Biochemist: The target is a ferredoxin from Cellvibrionales: MKIHVYDRDGEKHTVEGAVGDLLMTPLRAADLVDGTCGGSCSCATCHVYMDEKTFAQLPEQNEEESEVIEFMEKVEATSRLACQVKLTEALDGMTVTVAQEEGF

The starting minibinder is: PPELRRLKKELINAIKAIAIRKWLKATRIIRRIAEQNPGISEETVRRIKRIIKRKIRRIARRLINIVKYIFANQ

Predicted complex (target, then binder):
Amino acid sequence: MKIHVYDRDGEKHTVEGAVGDLLMTPLRAADLVDGTCGGSCSCATCHVYMDEKTFAQLPEQNEEESEVIEFMEKVEATSRLACQVKLTEALDGMTVTVAQEEGF
Amino acid sequence: PPELRRLKKELINAIKAIAIRKWLKATRIIRRIAEQNPGISEETVRRIKRIIKRKIRRIARRLINIVKYIFANQ
Repeated sequence: MKIHVYDRDGEKHTVEGAVGDLLMTPLRAADLVDGTCGGSCSCATCHVYMDEKTFAQLPEQNEEESEVIEFMEKVEATSRLACQVKLTEALDGMTVTVAQEEGF
Repeated sequence: PPELRRLKKELINAIKAIAIRKWLKATRIIRRIAEQNPGISEETVRRIKRIIKRKIRRIARRLINIVKYIFANQ
């Protein structure tokens, strides 16, 4: 499946993802996110903004993801952690934007 | 040097991960306290969370700046 990604410099990429993988997997393989903590919600390196159509289709954030997002300052209405988004056929062709790094 | 740049980034990301884990631990404790003490207002909980968030982020920022300083001399 195809995923369109705007990186932190605003440049557009198209990456291939496998249905059933986490969104973070193809983004990290393409070096678009760091993903250093291996998919743990505790690293925030996989913060992305979803397109609105995709965001509306995703399952609700669990409590842990919501608490991590609450800790951040560069949050948008469609913020998700890429390690918490499972790829499905319905998401083929989605667009995501990589959030700027948390500056603290 | 590309390997040193990568290691610097990994260390900074590890510091951020630690900060987030401390935040998650604190929010779980605060939630437990609020559940056991219904007289505590939601405004009070929100204020305490904001203070803790700010302090944890400040400590992480100081550590990140130390890492950046050390690697600038490489």

Structural biologist: Every structure and outcome here is a computer prediction, not a laboratory measurement.

Biochemist: Give me a verdict on the binder substitutions Arg31 to Lys and Arg61 to Phe: tighter, looser or the same?

Structural biologist: About the same, as predicted, so the start remains the working design. On the first helix, Lys31 keeps the salt bridge to target Glu63 but loses the one to Glu67. On the second, Phe61 still touches target Phe104, without arginine's hydrogen bond to its backbone. Both lost links seem dispensable here.

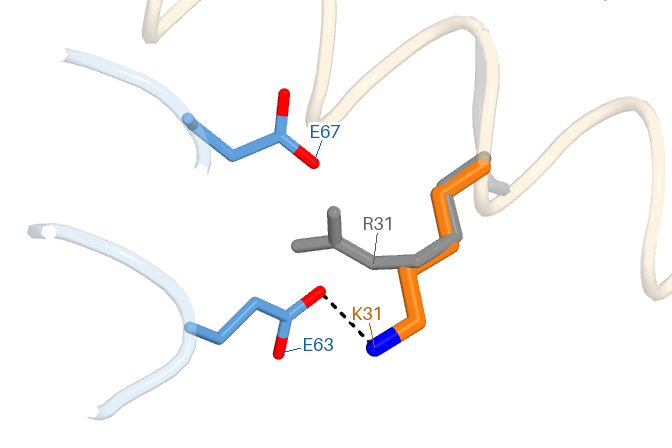
Arg31 to Lys near target Glu63 and Glu67, with the old side chain gray, the new one orange and target residues blue. In every panel, a dashed line is a polar contact in that particular model; the text follows the consensus of the predictions, so the two can differ.

Biochemist: Can I order Asn13 to Thr, Ala17 to Thr, Leu24 to Lys and Arg57 to Asn without risking binding?

Structural biologist: No, predicted binding drops sharply. Thr13 loses a hydrogen bond to target Asp34, and the short, neutral Asn57 loses salt bridges to target Glu73 and Glu102. Thr17 settles against target Ser42 and Lys24 pairs with target Glu64, but those gains apparently don't compensate.

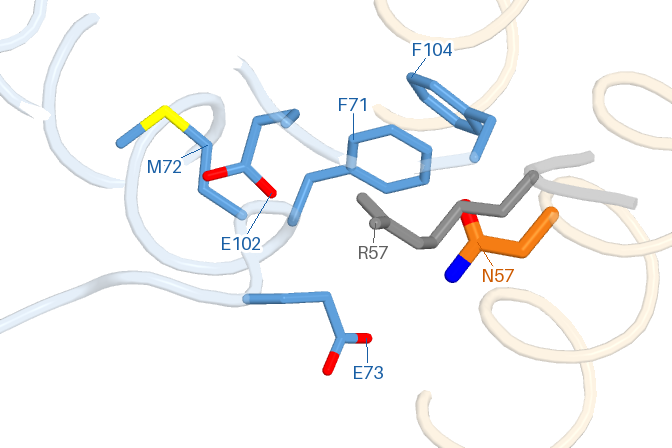
Arg57 to Asn near target Phe71, Glu73, Glu102 and Phe104.

Biochemist: If I skip Lys9 to Arg with Lys49 to Asp, am I missing a better binder?

Structural biologist: No, it is predicted to be far worse, with no reliable placement on the target. Lys9 pairs with target Asp34, and Lys49 with target Glu70. Arginine preserves the charge while aspartate reverses it, so I suspect repulsion at position 49.

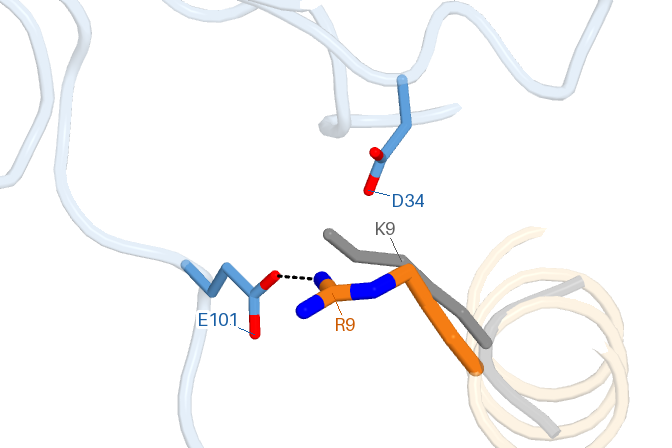
Lys9 to Arg near target Asp34 and Glu101.

Biochemist: Is Arg28 to Gly with Lys49 to Arg an improvement over the working design?

Structural biologist: Yes, a predicted improvement, and it becomes the working design. Arg49 keeps the bridge to target Glu70 and adds one to Glu67, which suits its long, broadly charged side chain. Position 28 has no lasting target contact either way, but the pair arrives together, so neither gets sole credit.

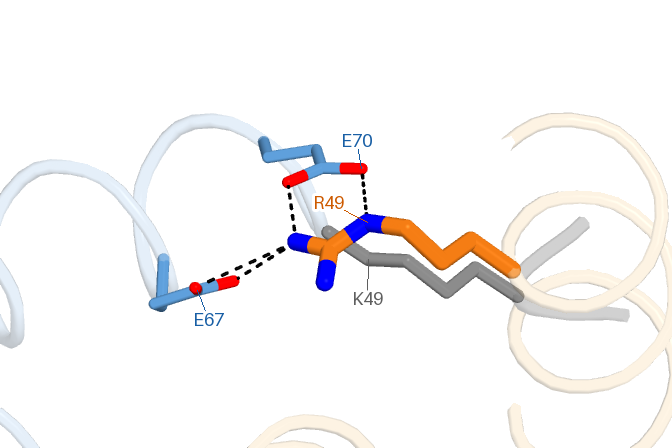
Lys49 to Arg near target Glu67 and Glu70.

Biochemist: What is the verdict on Leu7 to Arg, Leu11 to Ile, Trp23 to Phe and Thr27 to Val?

Structural biologist: Tighter, by prediction, and all four join the working design. Phe23 lies against target Glu70 and Phe71 as tryptophan does, minus a hydrogen bond to the Glu67 backbone. Val27, like threonine, touches target Glu67, while positions 7 and 11 make no consistent contact. The contacts don't explain the gain.

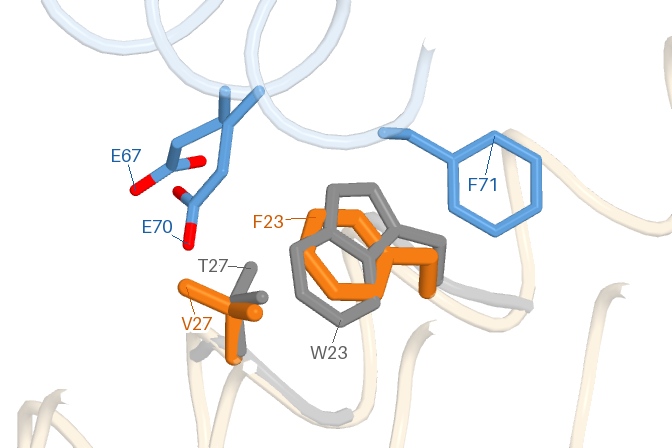
Trp23 to Phe and Thr27 to Val near target Glu67, Glu70 and Phe71.

Biochemist: Is it safe to order Leu24 to Tyr, Arg31 to His, Arg49 to Tyr and Lys53 to Ile?

Structural biologist: No, binding is expected to fall steeply, and no convincing complex emerges. The mutant strips positive charges facing target Glu63, Glu67 and Glu70. Isoleucine also cannot replace Lys53's hydrogen bonds to the target backbone at Glu70 and Met72, and Tyr24 may crowd target Val68.

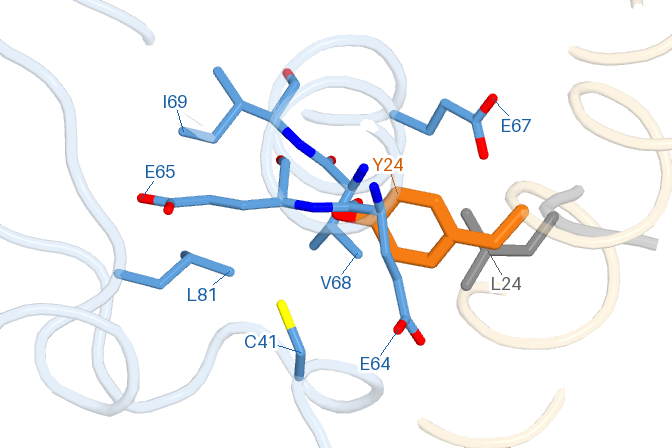
Leu24 to Tyr, overlaid on the earlier design's pose, near target Glu64, Glu67 and Val68.

Biochemist: I'm tempted to drop Ile20 to Leu, Leu24 to Val, Arg31 to Met and Arg61 to Gln. Would I miss anything?

Structural biologist: No, predicted binding declines. Ile20 nestles among target Ser42, Cys43, Ala44, Val68 and Phe71, and leucine loses Ala44. The shorter Val24 leaves target Val68, and uncharged Met31 gives up its salt bridges. Gln61 gains a hydrogen bond to target Phe104's backbone, but the looser fit along the first helix probably outweighs it.

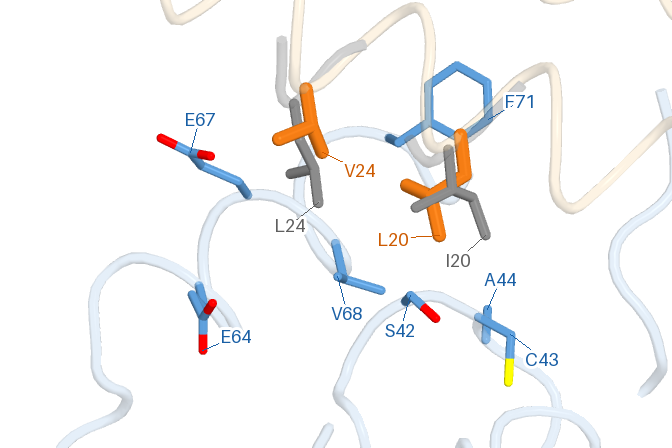
Ile20 to Leu and Leu24 to Val near target Ala44, Glu67, Val68 and Phe71.

Biochemist: Does Leu24 to Tyr with Arg61 to Thr beat the working design?

Structural biologist: No, it's a large predicted step backward. Tyr24 touches target Glu64 and Glu67 but abandons the hydrophobic Val68, whereas Thr61 stays on target Phe104 and hydrogen-bonds to its backbone. Position 61 tolerates phenylalanine in the first mutant, so I lean toward blaming the bulky tyrosine.

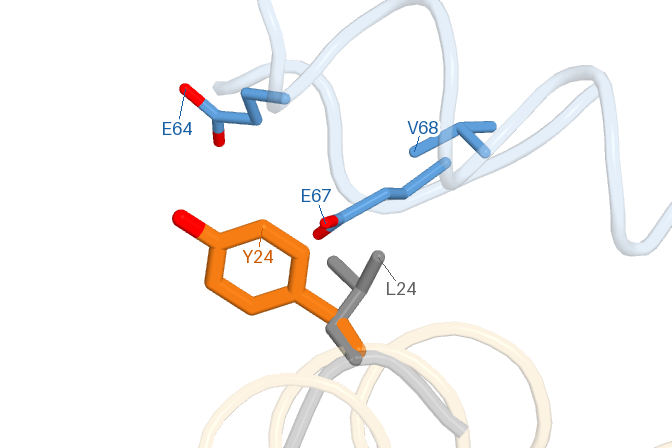
Leu24 to Tyr near target Glu64, Glu67 and Val68.

Biochemist: Tighter, looser or unchanged for Ala19 to Asp, Ile20 to Leu, Arg21 to Gln and Arg49 to Asn?

Structural biologist: Much looser, the prediction says, with no dependable binding position. Ala19 sits against target Phe71 and Phe104, an unwelcoming place for a carboxylate. Asn49 cannot form the salt bridge to target Glu70, and the other two alter side chains touching target Ser42. Any of these could contribute.

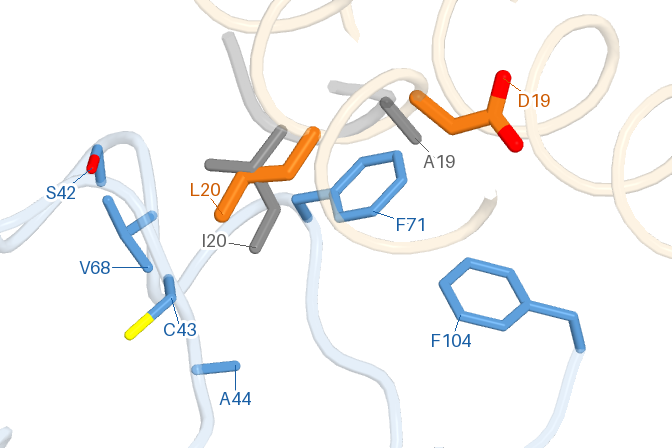
Ile20 to Leu and Ala19 to Asp near target Ala44, Val68, Phe71 and Phe104.

Biochemist: Can I order Ile20 to Arg with Arg57 to Asn without worry?

Structural biologist: No, expected binding collapses, and the placement is uncertain. Arg20 would push a long, charged side chain into the largely nonpolar patch at target Ala44, Val68 and Phe71. Asn57 meanwhile removes the charge that pairs with target Glu73 and Glu102.

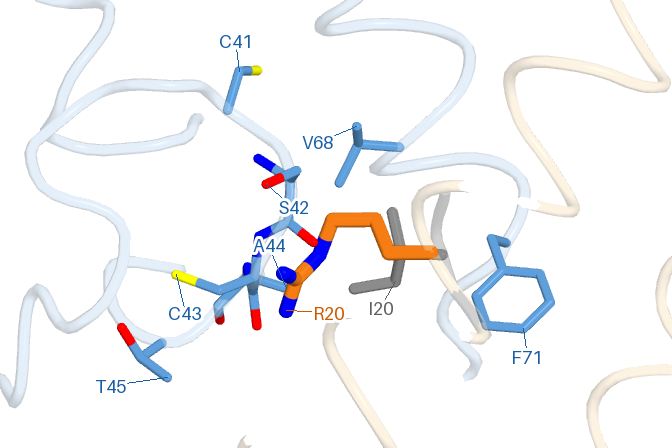
Ile20 to Arg, superimposed on the earlier design's pose, near target Cys43, Ala44, Val68 and Phe71.

Biochemist: Would leaving out Arg57 to Tyr with Arg61 to Phe cost me a better binder?

Structural biologist: No, it's predicted to bind far less well. Tyr57 keeps contact with target Phe71, Glu73 and Phe104 and hydrogen-bonds to Glu102, but arginine's salt bridges vanish. Phe61 stays on target Phe104 and appears harmless in the first mutant, which points toward the lost charge at 57.

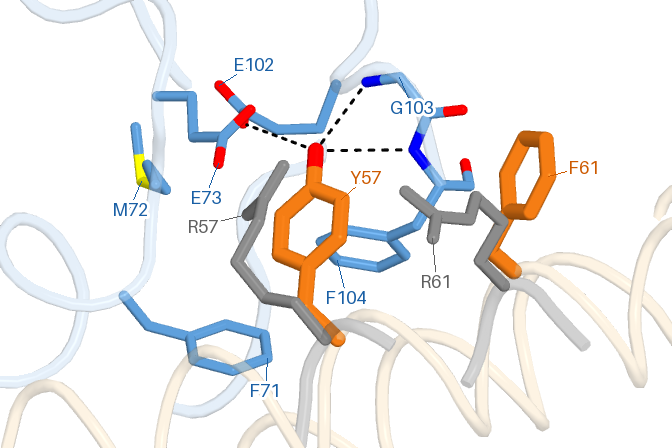
Arg57 to Tyr and Arg61 to Phe near target Phe71, Glu73, Glu102 and Phe104.

Biochemist: Is Arg21 to Asn, Leu24 to Ala, Arg31 to Glu and Arg49 to Gly an improvement?

Structural biologist: No, a major predicted setback, without a credible complex. Glu31 would face like charges at target Glu63 and Glu67, and Gly49 offers target Glu70 nothing. Asn21 and Ala24 shorten side chains resting on target Ser42 and Val68, respectively. I can't apportion the blame.

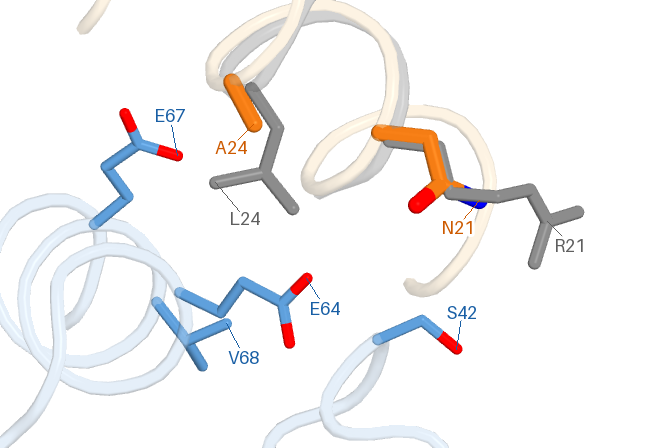
Leu24 to Ala and Arg21 to Asn near target Ser42, Glu67 and Val68.

Biochemist: Your verdict on Ile20 to Glu with Leu24 to Ile?

Structural biologist: Looser, as modelled. Glu20 hydrogen-bonds to the backbone of target Cys43 but loses Ala44 and brings charge beside Val68 and Phe71. Ile24 only grazes target Glu67 and Val68, so shape may matter there as much as hydrophobicity.

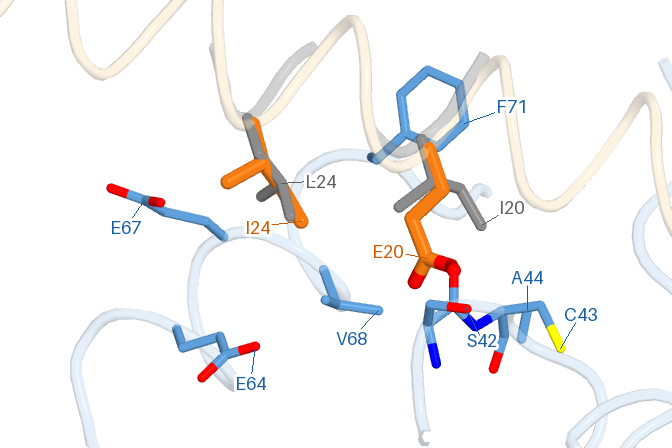
Ile20 to Glu and Leu24 to Ile near target Cys43, Ala44, Glu67 and Val68.

Biochemist: Will binding survive if I order Lys53 to Phe with Arg61 to Met?

Structural biologist: Probably not; the prediction is far worse and gives no trustworthy arrangement. Lys53 lies along target Phe71 while donating hydrogen bonds to the neighboring backbone, which phenylalanine's ring cannot do. That seems a likelier cause than Met61, which could plausibly still touch target Phe104.

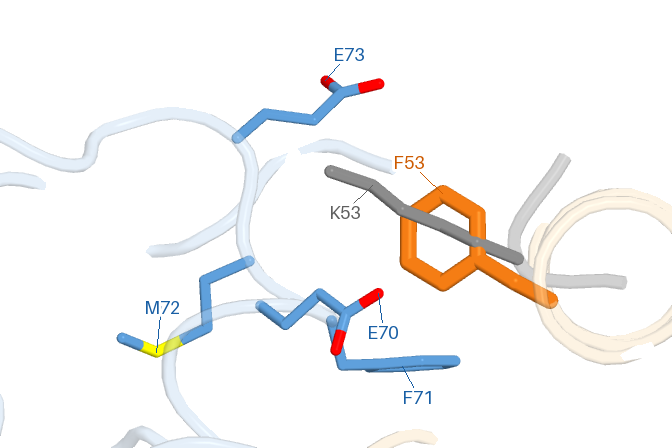
Lys53 to Phe near target Glu70, Phe71 and Met72.

Biochemist: Suppose I drop Arg7 to Leu, Phe23 to Trp, Arg49 to Lys and Ile52 to Ala. Am I passing up a better binder?

Structural biologist: No, predicted binding is about the same, and the working design stays. Trp23 regains its hydrogen bond to the backbone of target Glu67. Lys49 bridges target Glu67 and Glu70, where the working design's arginine now holds only Glu70. Positions 7 and 52 lack steady contacts. Either aromatic at 23 and either positive residue at 49 seems acceptable.

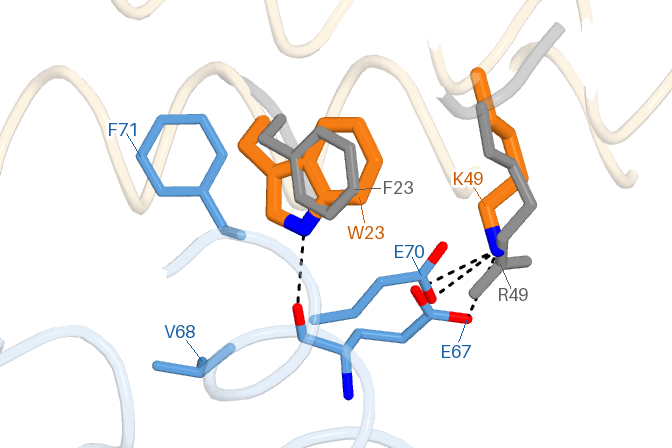
Phe23 to Trp and Arg49 to Lys near target Glu67, Glu70 and Phe71.

Biochemist: Do Ala17 to Leu, Ile20 to Trp, Leu24 to Asp and Lys53 to Ile improve on the working design?

Structural biologist: No, they're predicted to be much worse, with no well-defined complex. Leu17 and Trp20 add bulk where smaller residues already touch target Cys43. Asp24 sets a negative charge beside target Glu67, and Ile53 forfeits lysine's hydrogen bonds. Crowding and mismatched chemistry may both contribute.

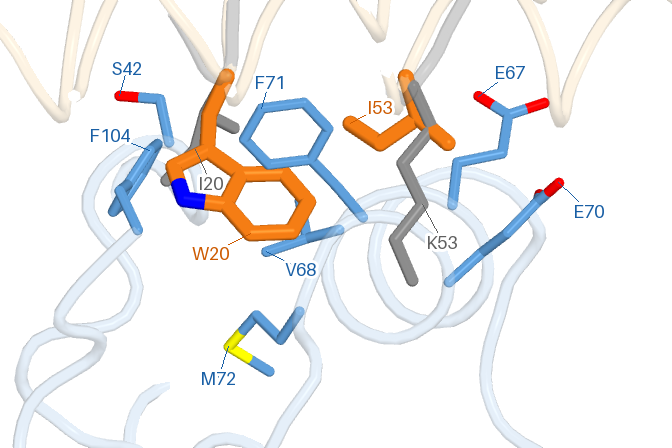
Ile20 to Trp and Lys53 to Ile, placed on the earlier design's pose, near target Val68, Glu70 and Phe71.

Biochemist: Tighter, looser or the same with Arg49 to Glu and Lys53 to Leu?

Structural biologist: Far looser in the prediction, with no settled placement. Glu49 would turn attraction to target Glu70 into repulsion, and leucine's side chain cannot hydrogen-bond to that same residue's backbone. Both grips on this end of the target helix presumably go together.

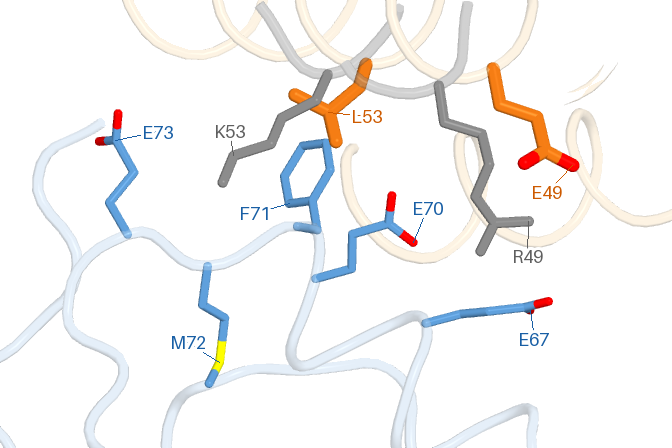
Lys53 to Leu and Arg49 to Glu near target Glu70, Phe71 and Met72.

Biochemist: Can I safely order Lys9 to Arg with Arg57 to Phe?

Structural biologist: No, computed binding falls a long way. Lys9 bridges target Asp34 and Glu101, but arginine only brushes Asp34. Phe57 retains contact with target Phe71, Glu73 and Phe104 while losing the salt bridges and the hydrogen bond to Phe71's backbone. Packing alone appears insufficient.

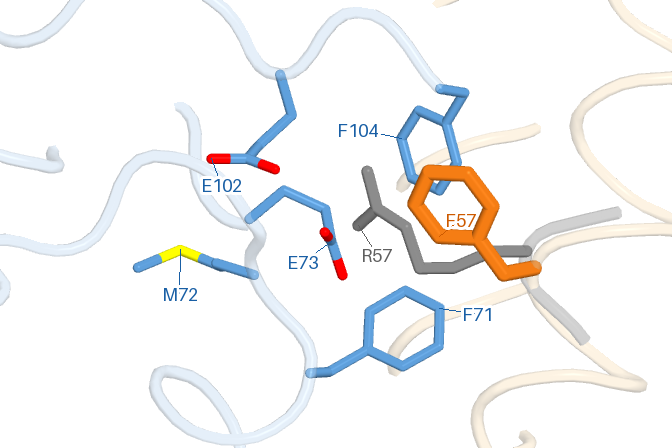
Arg57 to Phe near target Phe71, Glu73, Glu102 and Phe104.

Biochemist: If I set aside Lys16 to Tyr with Arg57 to Tyr, do I lose a better binder?

Structural biologist: No, predicted binding declines greatly. Tyr16 reaches target Ala44 and Phe71 and hydrogen-bonds to Glu102, but leaves Phe104. Tyr57 loses its predecessor's salt bridges, and both it and binder Ala60 lose target Phe104. Trading two positive charges for rings probably suits this acidic surface poorly.

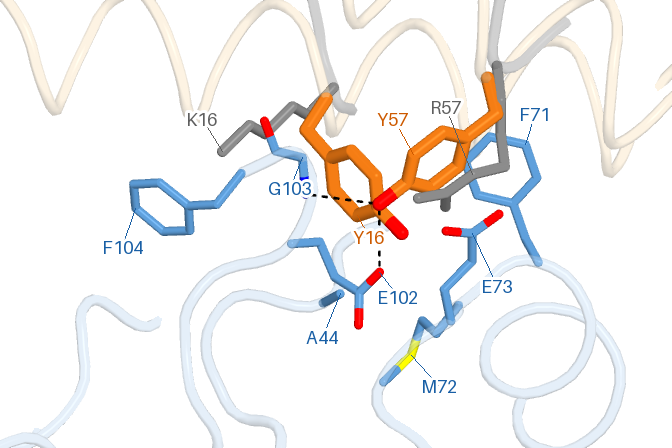
Arg57 to Tyr and Lys16 to Tyr near target Ala44, Phe71, Glu102 and Phe104.

Biochemist: Which design comes out best overall?

Structural biologist: The fifth mutant, which has a confidently modelled interface and is predicted to bind better than the start. It carries Leu7 to Arg, Leu11 to Ile, Trp23 to Phe, Thr27 to Val, Arg28 to Gly and Lys49 to Arg: PPELRRRKKEIINAIKAIAIRKFLKAVGIIRRIAEQNPGISEETVRRIRRIIKRKIRRIARRLINIVKYIFANQ

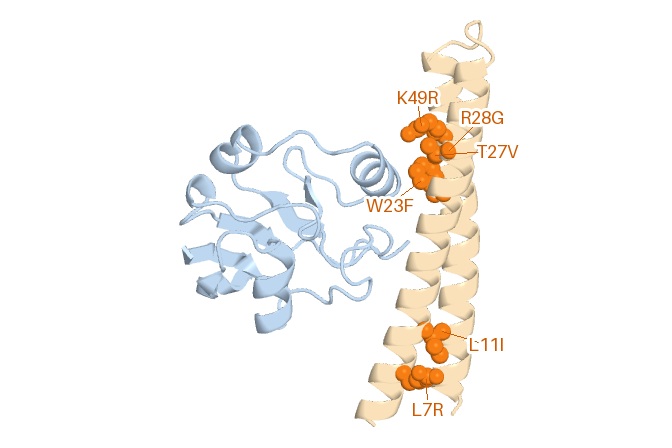
The whole final complex, with the target pale blue, the binder pale orange and side chains that differ from the start as orange spheres.

Biochemist: What does this target want from a binder?

Structural biologist: The predictions favor a snug hydrophobic center surrounded by positive charge, though substitutions come in groups, so each preference is an inference. In the center, keep binder Ile20 and Leu24 against target Val68, a small Ala19 by target Phe71 and Phe104, and phenylalanine or tryptophan at 23.

Around that, they favor binder Arg57 for target Glu73 and Glu102, Lys53 for the target backbone at Glu70 and Met72, and arginine or lysine at 49 for target Glu70. Binder Lys9, Lys16 and a positive residue at 31 are also worth keeping, while position 61 looks more forgiving. Avoid acidic residues facing the target's glutamates, charge or extra bulk in the center, and hydrophobic replacements for Lys53 or Arg57.